# Minibinder design against an archaeal acyl-CoA thioesterase

The target is an archaeal acyl-CoA thioesterase, possibly a single domain of it.

Target sequence: MKGHVEIRVRYIEIDQMGVVNNVNYFRWLEEGRVELLRDLGMPLIDIERSGTILMIAETLCNYLSPARYDELLILETWISHVGNKSIRFDYRVSRKEDEKVIARAHTVHVTTDKTGKSKLIPPDLKKVLTEAME

Starting minibinder sequence: SDEYEKFQKFLEEYQKLLSRMRFYMAQGDEEKAYEVAEQIVELAKEYGQEDLGEMAMQEVESYFNN

In silico complex, binder last:
Amino acid sequence: MKGHVEIRVRYIEIDQMGVVNNVNYFRWLEEGRVELLRDLGMPLIDIERSGTILMIAETLCNYLSPARYDELLILETWISHVGNKSIRFDYRVSRKEDEKVIARAHTVHVTTDKTGKSKLIPPDLKKVLTEAME
Amino acid sequence: SDEYEKFQKFLEEYQKLLSRMRFYMAQGDEEKAYEVAEQIVELAKEYGQEDLGEMAMQEVESYFNN
């Protein structure tokens, strides 16, 4: 299952070269994975309330083409790997007008308790994530 | 907390090794890429994060056996 988020590029997101500053991509990735989990019926806030934290182990973003003010971007998010204590999300950012791929990314998360101690993915969460995996 | 500090120490080393592994992959140095992936497996096992070691090994295998 892939999540979809539309992003309209705003002035505050633009650097002196007239293109989106790289830090905004990381903020968009977070939005994408939060919304995907919500669409799956497993909102992040409920996962956290149950005592499971998704700690970021890696974030990687490849910037393939610039994005500029007022462009409409499509962020696709999907789960590409589910381990015993880890989850990988993959991302693709494309421009809606011409379908050009703007960026590709992934994040790897590990499941911990609230103190940072490693723990297994809860079985109900693991089932949902595994069924949604692409 | 002490668990949080252990996690951050693990992440720092894991990310360094991942960068090195991918550098050798990009250079086409299969032997070195696998050597670093094995180091990631050992590090991940030490910190109870075996999934991350398996993922690193699968990444190298996929890259050279595509």

None of these binders has been made or tested, so all structures and binding effects are computed predictions.

Candidate 1. Changing L to I at position 11 makes the binder bind the target better, by prediction. This residue lies in the binder's first helix and rests against target A57 both before and after. The contacts do not explain the gain, though isoleucine's branch near the backbone may fit the surface more closely. I11 is carried forward in the running best.

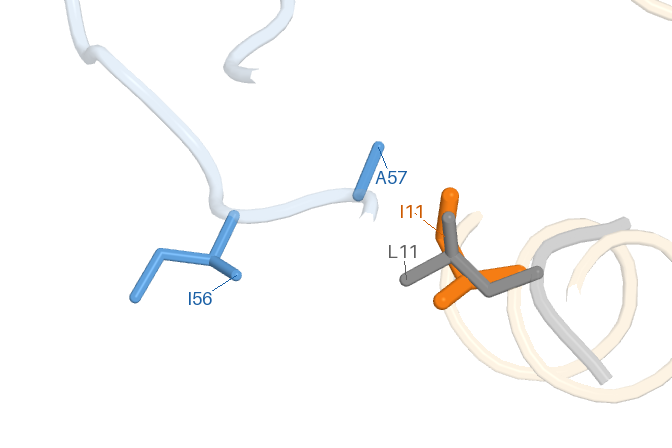
L to I at position 11 beside target I56 and A57, with the old side chain in gray, the new one in orange and the target's residues in blue. These views use one predicted model apiece and draw its polar contacts as dashes; only those that persist from model to model count as bonds in the text.

Candidate 2. The variant with R to Q at position 22, E to D at position 50 and M to F at position 55 is predicted to bind much worse. In the first helix, binder R22 forms a salt bridge with target E58, which glutamine only grazes. In the third helix, position 50 loses a faint contact with target K85, while position 55 keeps target H81 and V108 but trades R88 for S86. The lost charge pair and the bulky ring are both plausible causes, and this candidate cannot separate them. None of the changes is kept.

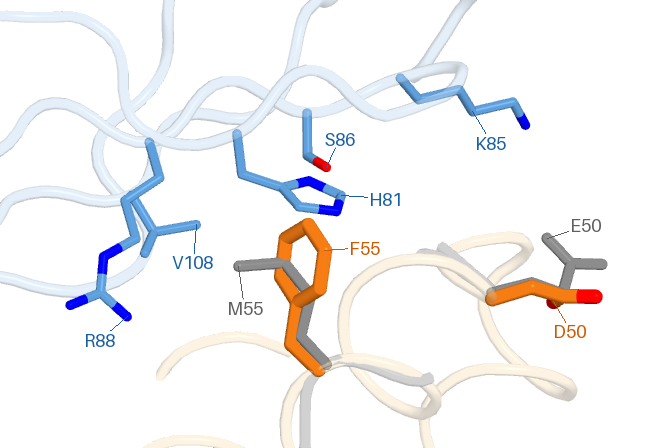
M to F at position 55 and E to D at position 50, with target H81, K85, S86, R88 and V108.

Candidate 3. The short version for R to K at position 22: weaker predicted binding. Lysine keeps the positive charge and the salt bridge to target E58, so the contacts leave the loss unexplained. Arginine's longer reach and flat guanidinium group may meet the carboxylate more favorably. R22 stays.

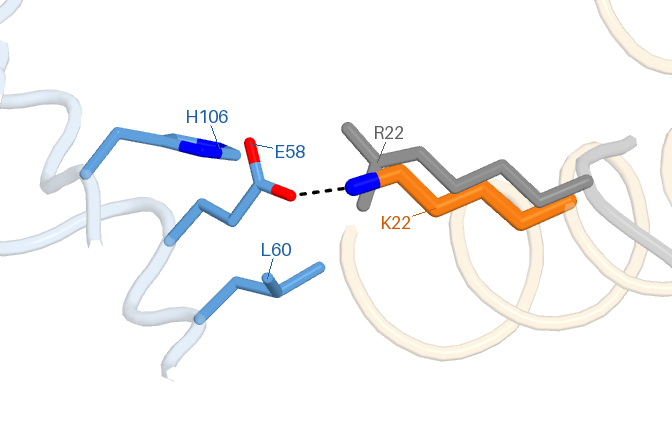
R to K at position 22, with target E58, L60 and H106.

Candidate 4. With D to K at position 51, the binder is expected to bind far less avidly. Binder D51, in the third helix, nestles against target G83, N84 and S86, and hydrogen bonds to the backbone of N84, K85 and S86 and to the S86 side chain. With lysine, the binder cannot be placed reliably on the target. This loop probably offers backbone NH groups, which suit a carboxylate but cannot donate hydrogen bonds to a charged amine. The change is dropped.

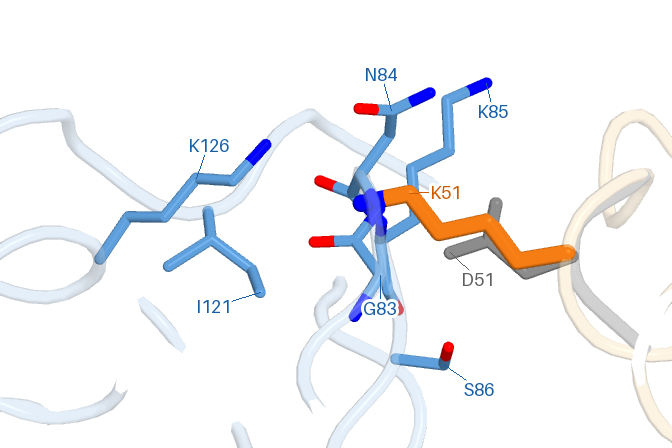
D to K at position 51, overlaid on the earlier design's pose, near target G83, N84, K85 and S86.

Candidate 5. With E to A at position 3, the binder is predicted to underperform the running best. Binder E3, early in the first helix, leans on target T115, whereas alanine only brushes the loop from T115 to K117. Binder Y14 also loses contact with target A57. Alanine may be too short to rest on this loop, and it gives up a negative charge near target K117. E3 is retained.

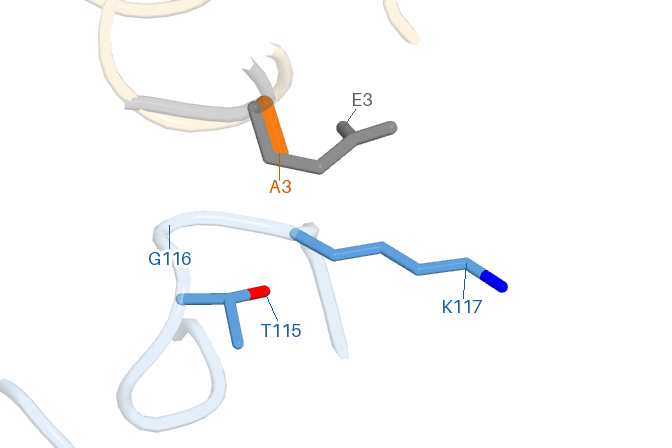
E to A at position 3, with target T115, G116 and K117.

Candidate 6. With H installed in place of R at position 22, the model predicts an inferior binder. The salt bridge disappears, leaving only glancing contact with target E58 and L60. Histidine is shorter than arginine and mostly uncharged at neutral pH, which probably makes it a poor partner for the glutamate. The running best is unchanged.

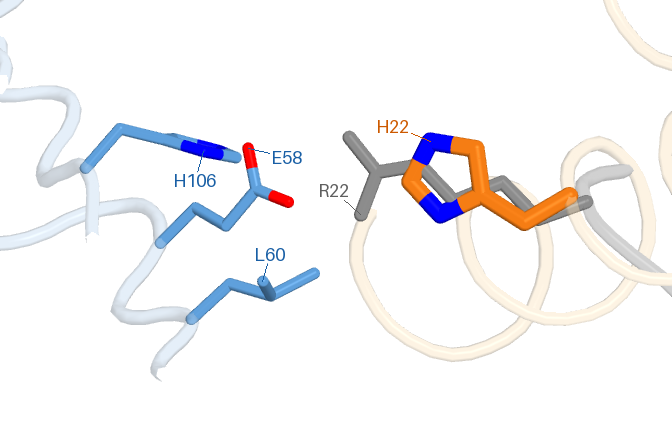
R to H at position 22, with target E58, L60 and H106.

Candidate 7. Changing R to Q at position 22, this time alone, weakens predicted binding. Neutral glutamine scarcely reaches target E58 and cannot form a salt bridge. The loss is smaller than in candidate 2, which suggests that the other changes there added to the damage. Taken with lysine and histidine, the result points to a need for arginine's shape as well as its charge, and R22 remains.

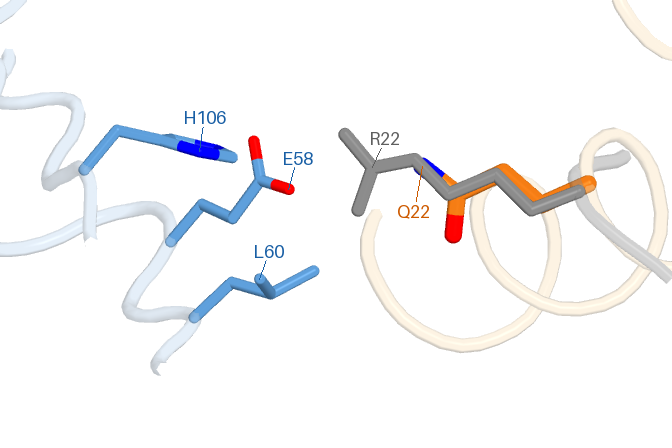
R to Q at position 22, with target E58, L60 and H106.

Candidate 8. The variant with Q to R at position 15, D to E at position 51 and M to L at position 55 is predicted to bind better. Binder R15, in the first helix, hydrogen bonds to the backbone of target A57 as glutamine did. Binder E51 preserves the carboxylate and its bonds to target N84, K85 and S86. Binder L55 still sits against target H81 and V108, but no longer R88.

Elsewhere, binder L52 gains target V108, binder E3 exchanges target T115 for G116, and binder Y14 leaves target A57. Closer packing around V108 may help, but no single change can be credited. All three enter the running best.

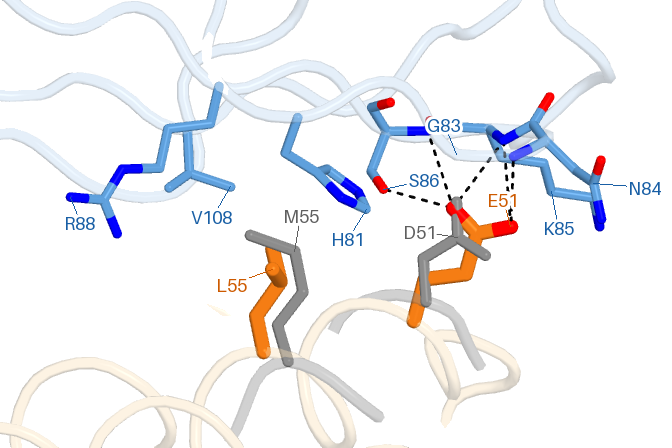
D to E at position 51 and M to L at position 55, with target H81, G83 to S86, R88 and V108.

Candidate 9. The short version for E to Y at position 51: much weaker predicted binding. Glutamate's hydrogen bonds to the target loop give way to a complex with no dependable placement. A large, neutral ring probably neither fits this site nor replaces the carboxylate as an acceptor. E51 stays.

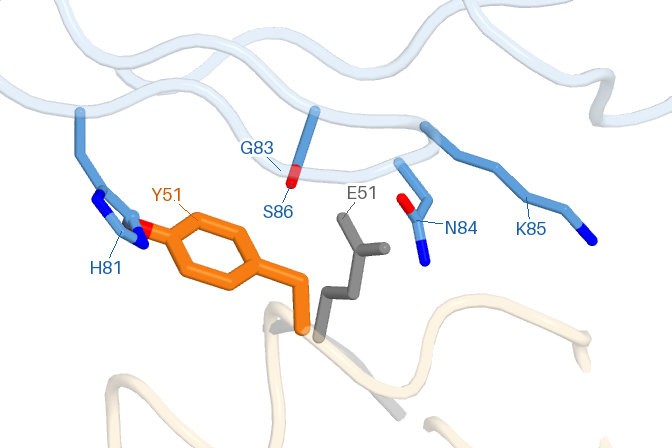
E to Y at position 51, with target H81, G83, N84, K85 and S86.

Candidate 10. With L to S at position 55, the binder is expected to hold the target far less avidly. Leucine covers target H81 and V108, while serine makes no lasting contact. Binder L52 also loses target V108, although binder E3 regains target T115. A small polar side chain probably leaves this hydrophobic patch poorly covered. The change is discarded.

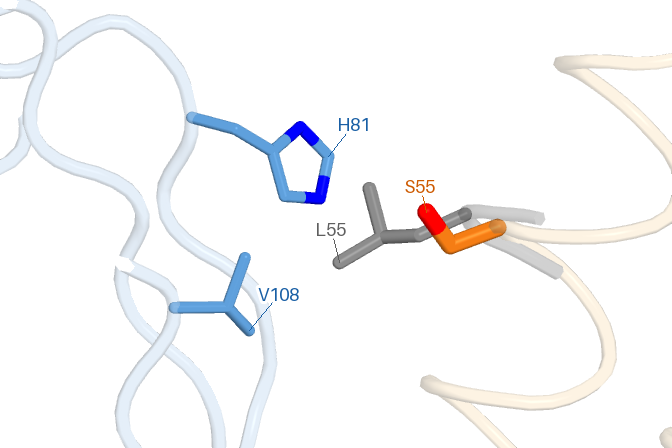
L to S at position 55, with target H81 and V108.

Candidate 11. With E to N at position 51, the binder falls far below the running best in predicted binding. Asparagine still touches target G83 and bonds to the backbone of N84 and K85, but the bonds to S86 are gone. Binder E3 also loses target G116, and binder L52 loses target V108. Since the similarly sized aspartate reaches S86 in earlier designs, the missing carboxylate is a likelier cause than length. E51 is kept.

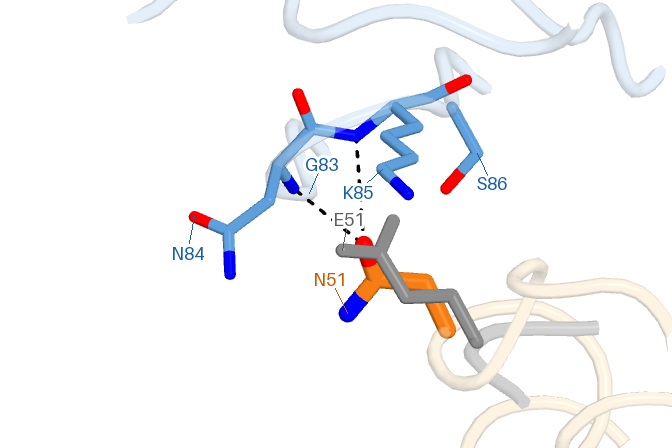
E to N at position 51, with target G83, N84, K85 and S86.

Candidate 12. With I installed in place of Q at position 8, the model predicts a roughly equivalent binder. Binder Q8, in the first helix, only skims target M55, and isoleucine makes no consistent contact. Binder R15 gains a hydrogen bond to the backbone of target I56, without a clear benefit. Position 8 seems too peripheral for added hydrophobicity to help, and the running best keeps Q8.

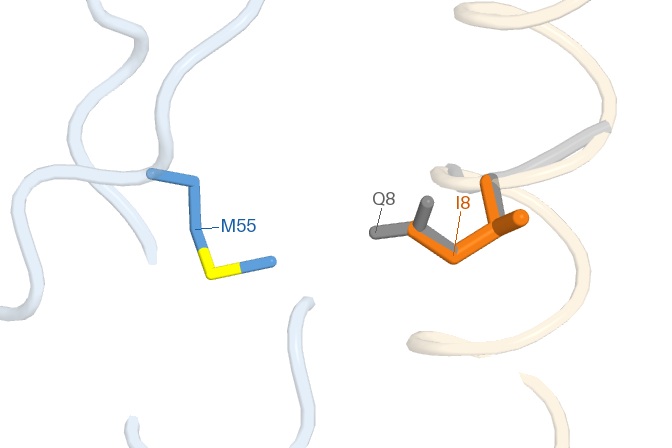
Q to I at position 8, with target M55.

Candidate 13. Changing L to A at position 55 makes the binder bind worse, by prediction. Like serine, alanine fails to reach target H81 and V108, and binder Q49 also loses a hydrogen bond to target S118. Both results suggest that this position needs nonpolar bulk. The milder loss here may reflect alanine's lack of polarity and its stronger preference for a helix. L55 stays.

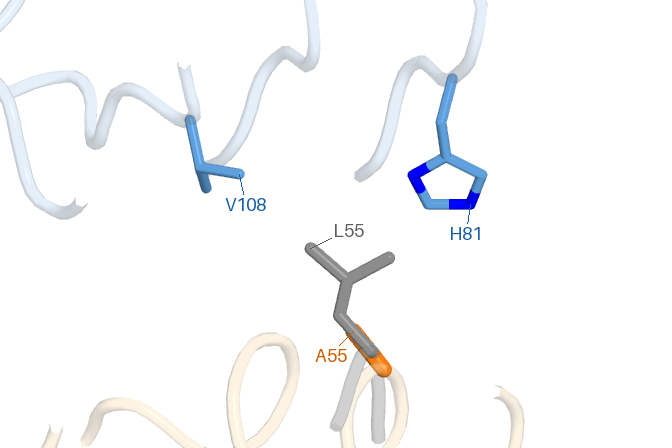
L to A at position 55, with target H81 and V108.

Candidate 14. The variant with E to Q at position 3, F to Y at position 7 and L to F at position 18 is predicted to bind much worse. In the running best, these first-helix residues lie against the target: E3 at G116 and K117, F7 at M55 and V110, and L18 at E58. The variant has no reliable bound position. The lost charge, a hydroxyl on a hydrophobic patch or the added bulk could each be responsible. None of the changes is carried forward.

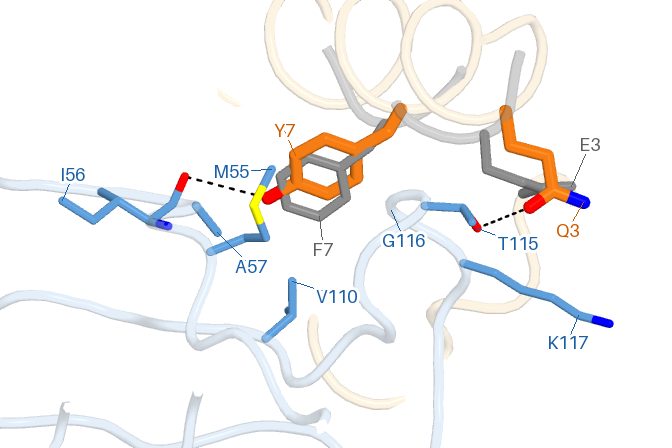
F to Y at position 7 and E to Q at position 3, with target M55 to A57, V110 and T115 to K117.

Candidate 15. The short version for F to M at position 7: better predicted binding. Methionine keeps phenylalanine's contacts with target M55 and V110. Further along the helix, binder I11 gains target M55, binder Y14 gains target E58, and binder R15 adds a hydrogen bond to the backbone of target I56. A flexible hydrophobic side chain may let the helix settle more closely than a rigid ring does. M7 joins the running best.

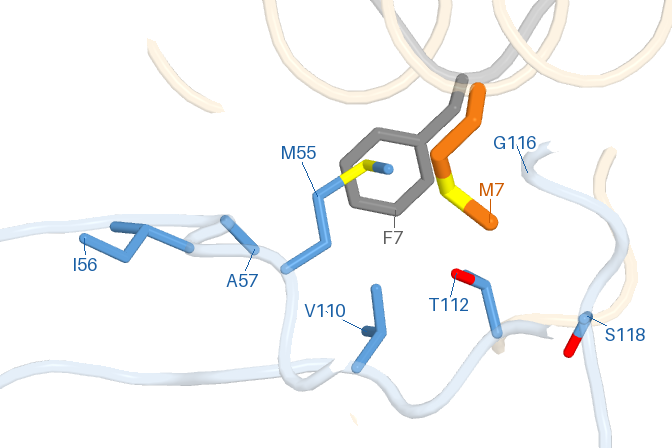
F to M at position 7, with target M55, I56, A57, V110 and T112.

Candidate 16. With E to A at position 3, I to T at position 11 and R to L at position 22, the binder is expected to bind far less avidly. The original residues meet target K117, M55 and A57, and E58, respectively, while the variant cannot be placed with confidence. Alanine at position 3 is already unfavorable alone, threonine makes a hydrophobic contact more polar, and leucine cannot form a salt bridge. The effects may add up, but their shares are unknown. All are dropped.

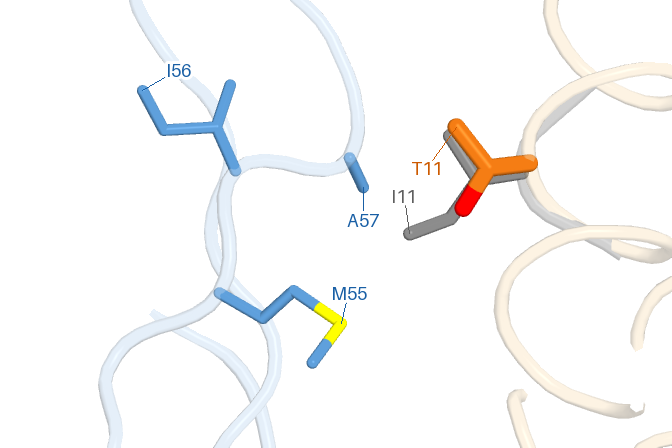
I to T at position 11, overlaid on the earlier design's pose, with target M55, I56 and A57.

Candidate 17. With Q to E at position 58, the binder is predicted to perform like the running best. Neither residue at this third-helix position makes sustained contact with the target, so the added negative charge presumably has no partner there. Binder Q58 is retained.

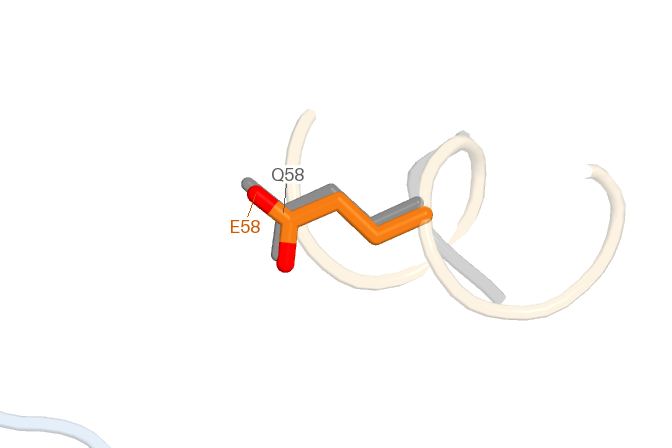
Q to E at position 58, with no target residue near enough to draw.

Candidate 18. With K installed in place of S at position 62, the model predicts an equivalent binder. This position lies further along the third helix and stays clear of the target with either side chain, which probably explains the indifference. S62 stays.

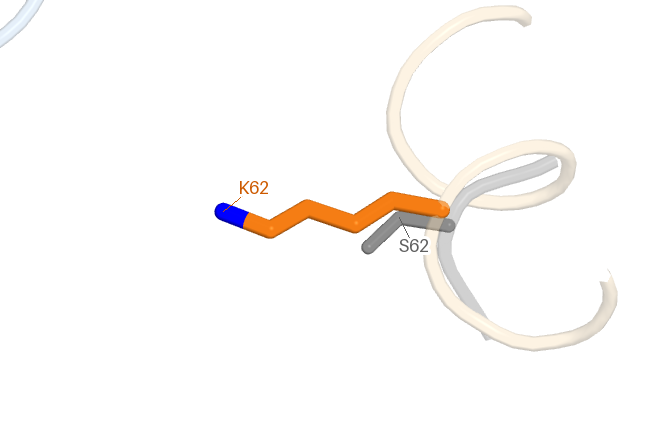
S to K at position 62, with no target residue near enough to draw.

The overall best is candidate 15, which has a confidently modelled interface and is predicted to bind far better than the starting design. It carries F to M at position 7, L to I at position 11, Q to R at position 15, D to E at position 51 and M to L at position 55.

Final sequence: SDEYEKMQKFIEEYRKLLSRMRFYMAQGDEEKAYEVAEQIVELAKEYGQEELGELAMQEVESYFNN

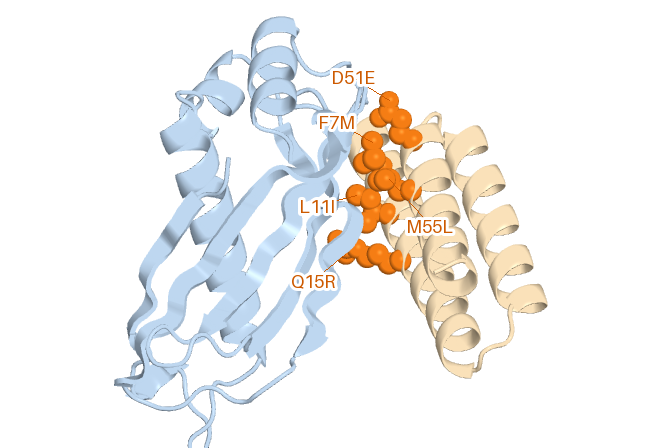
The whole final complex, with the target in pale blue, the binder in pale orange and side chains that differ from the start as orange spheres.

For this target, the predictions favor a carboxylate at binder position 51, hydrogen bonded to the loop from target N84 to S86. Aspartate and glutamate both serve, whereas lysine, tyrosine and asparagine are best avoided. Nearby, binder L52 and L55 cover target H81, V108 and V110, and position 55 calls for a sizeable hydrophobic side chain such as leucine, rather than alanine or serine.

Along the first helix, the predictions favor methionine over phenylalanine at position 7 and isoleucine over leucine at position 11, facing target M55, A57 and V110. Position 22 prefers arginine opposite target E58, and even lysine falls short. Position 3 does better with glutamate than alanine beside the target loop ending at K117. Binder R15 bonds to the backbone of target I56 and A57, and binder Y14 and L18 rest against target E58, though their individual contributions are untested. The changes tried at binder positions 8, 58 and 62, at or beyond the edge of the interface, offer no predicted gain.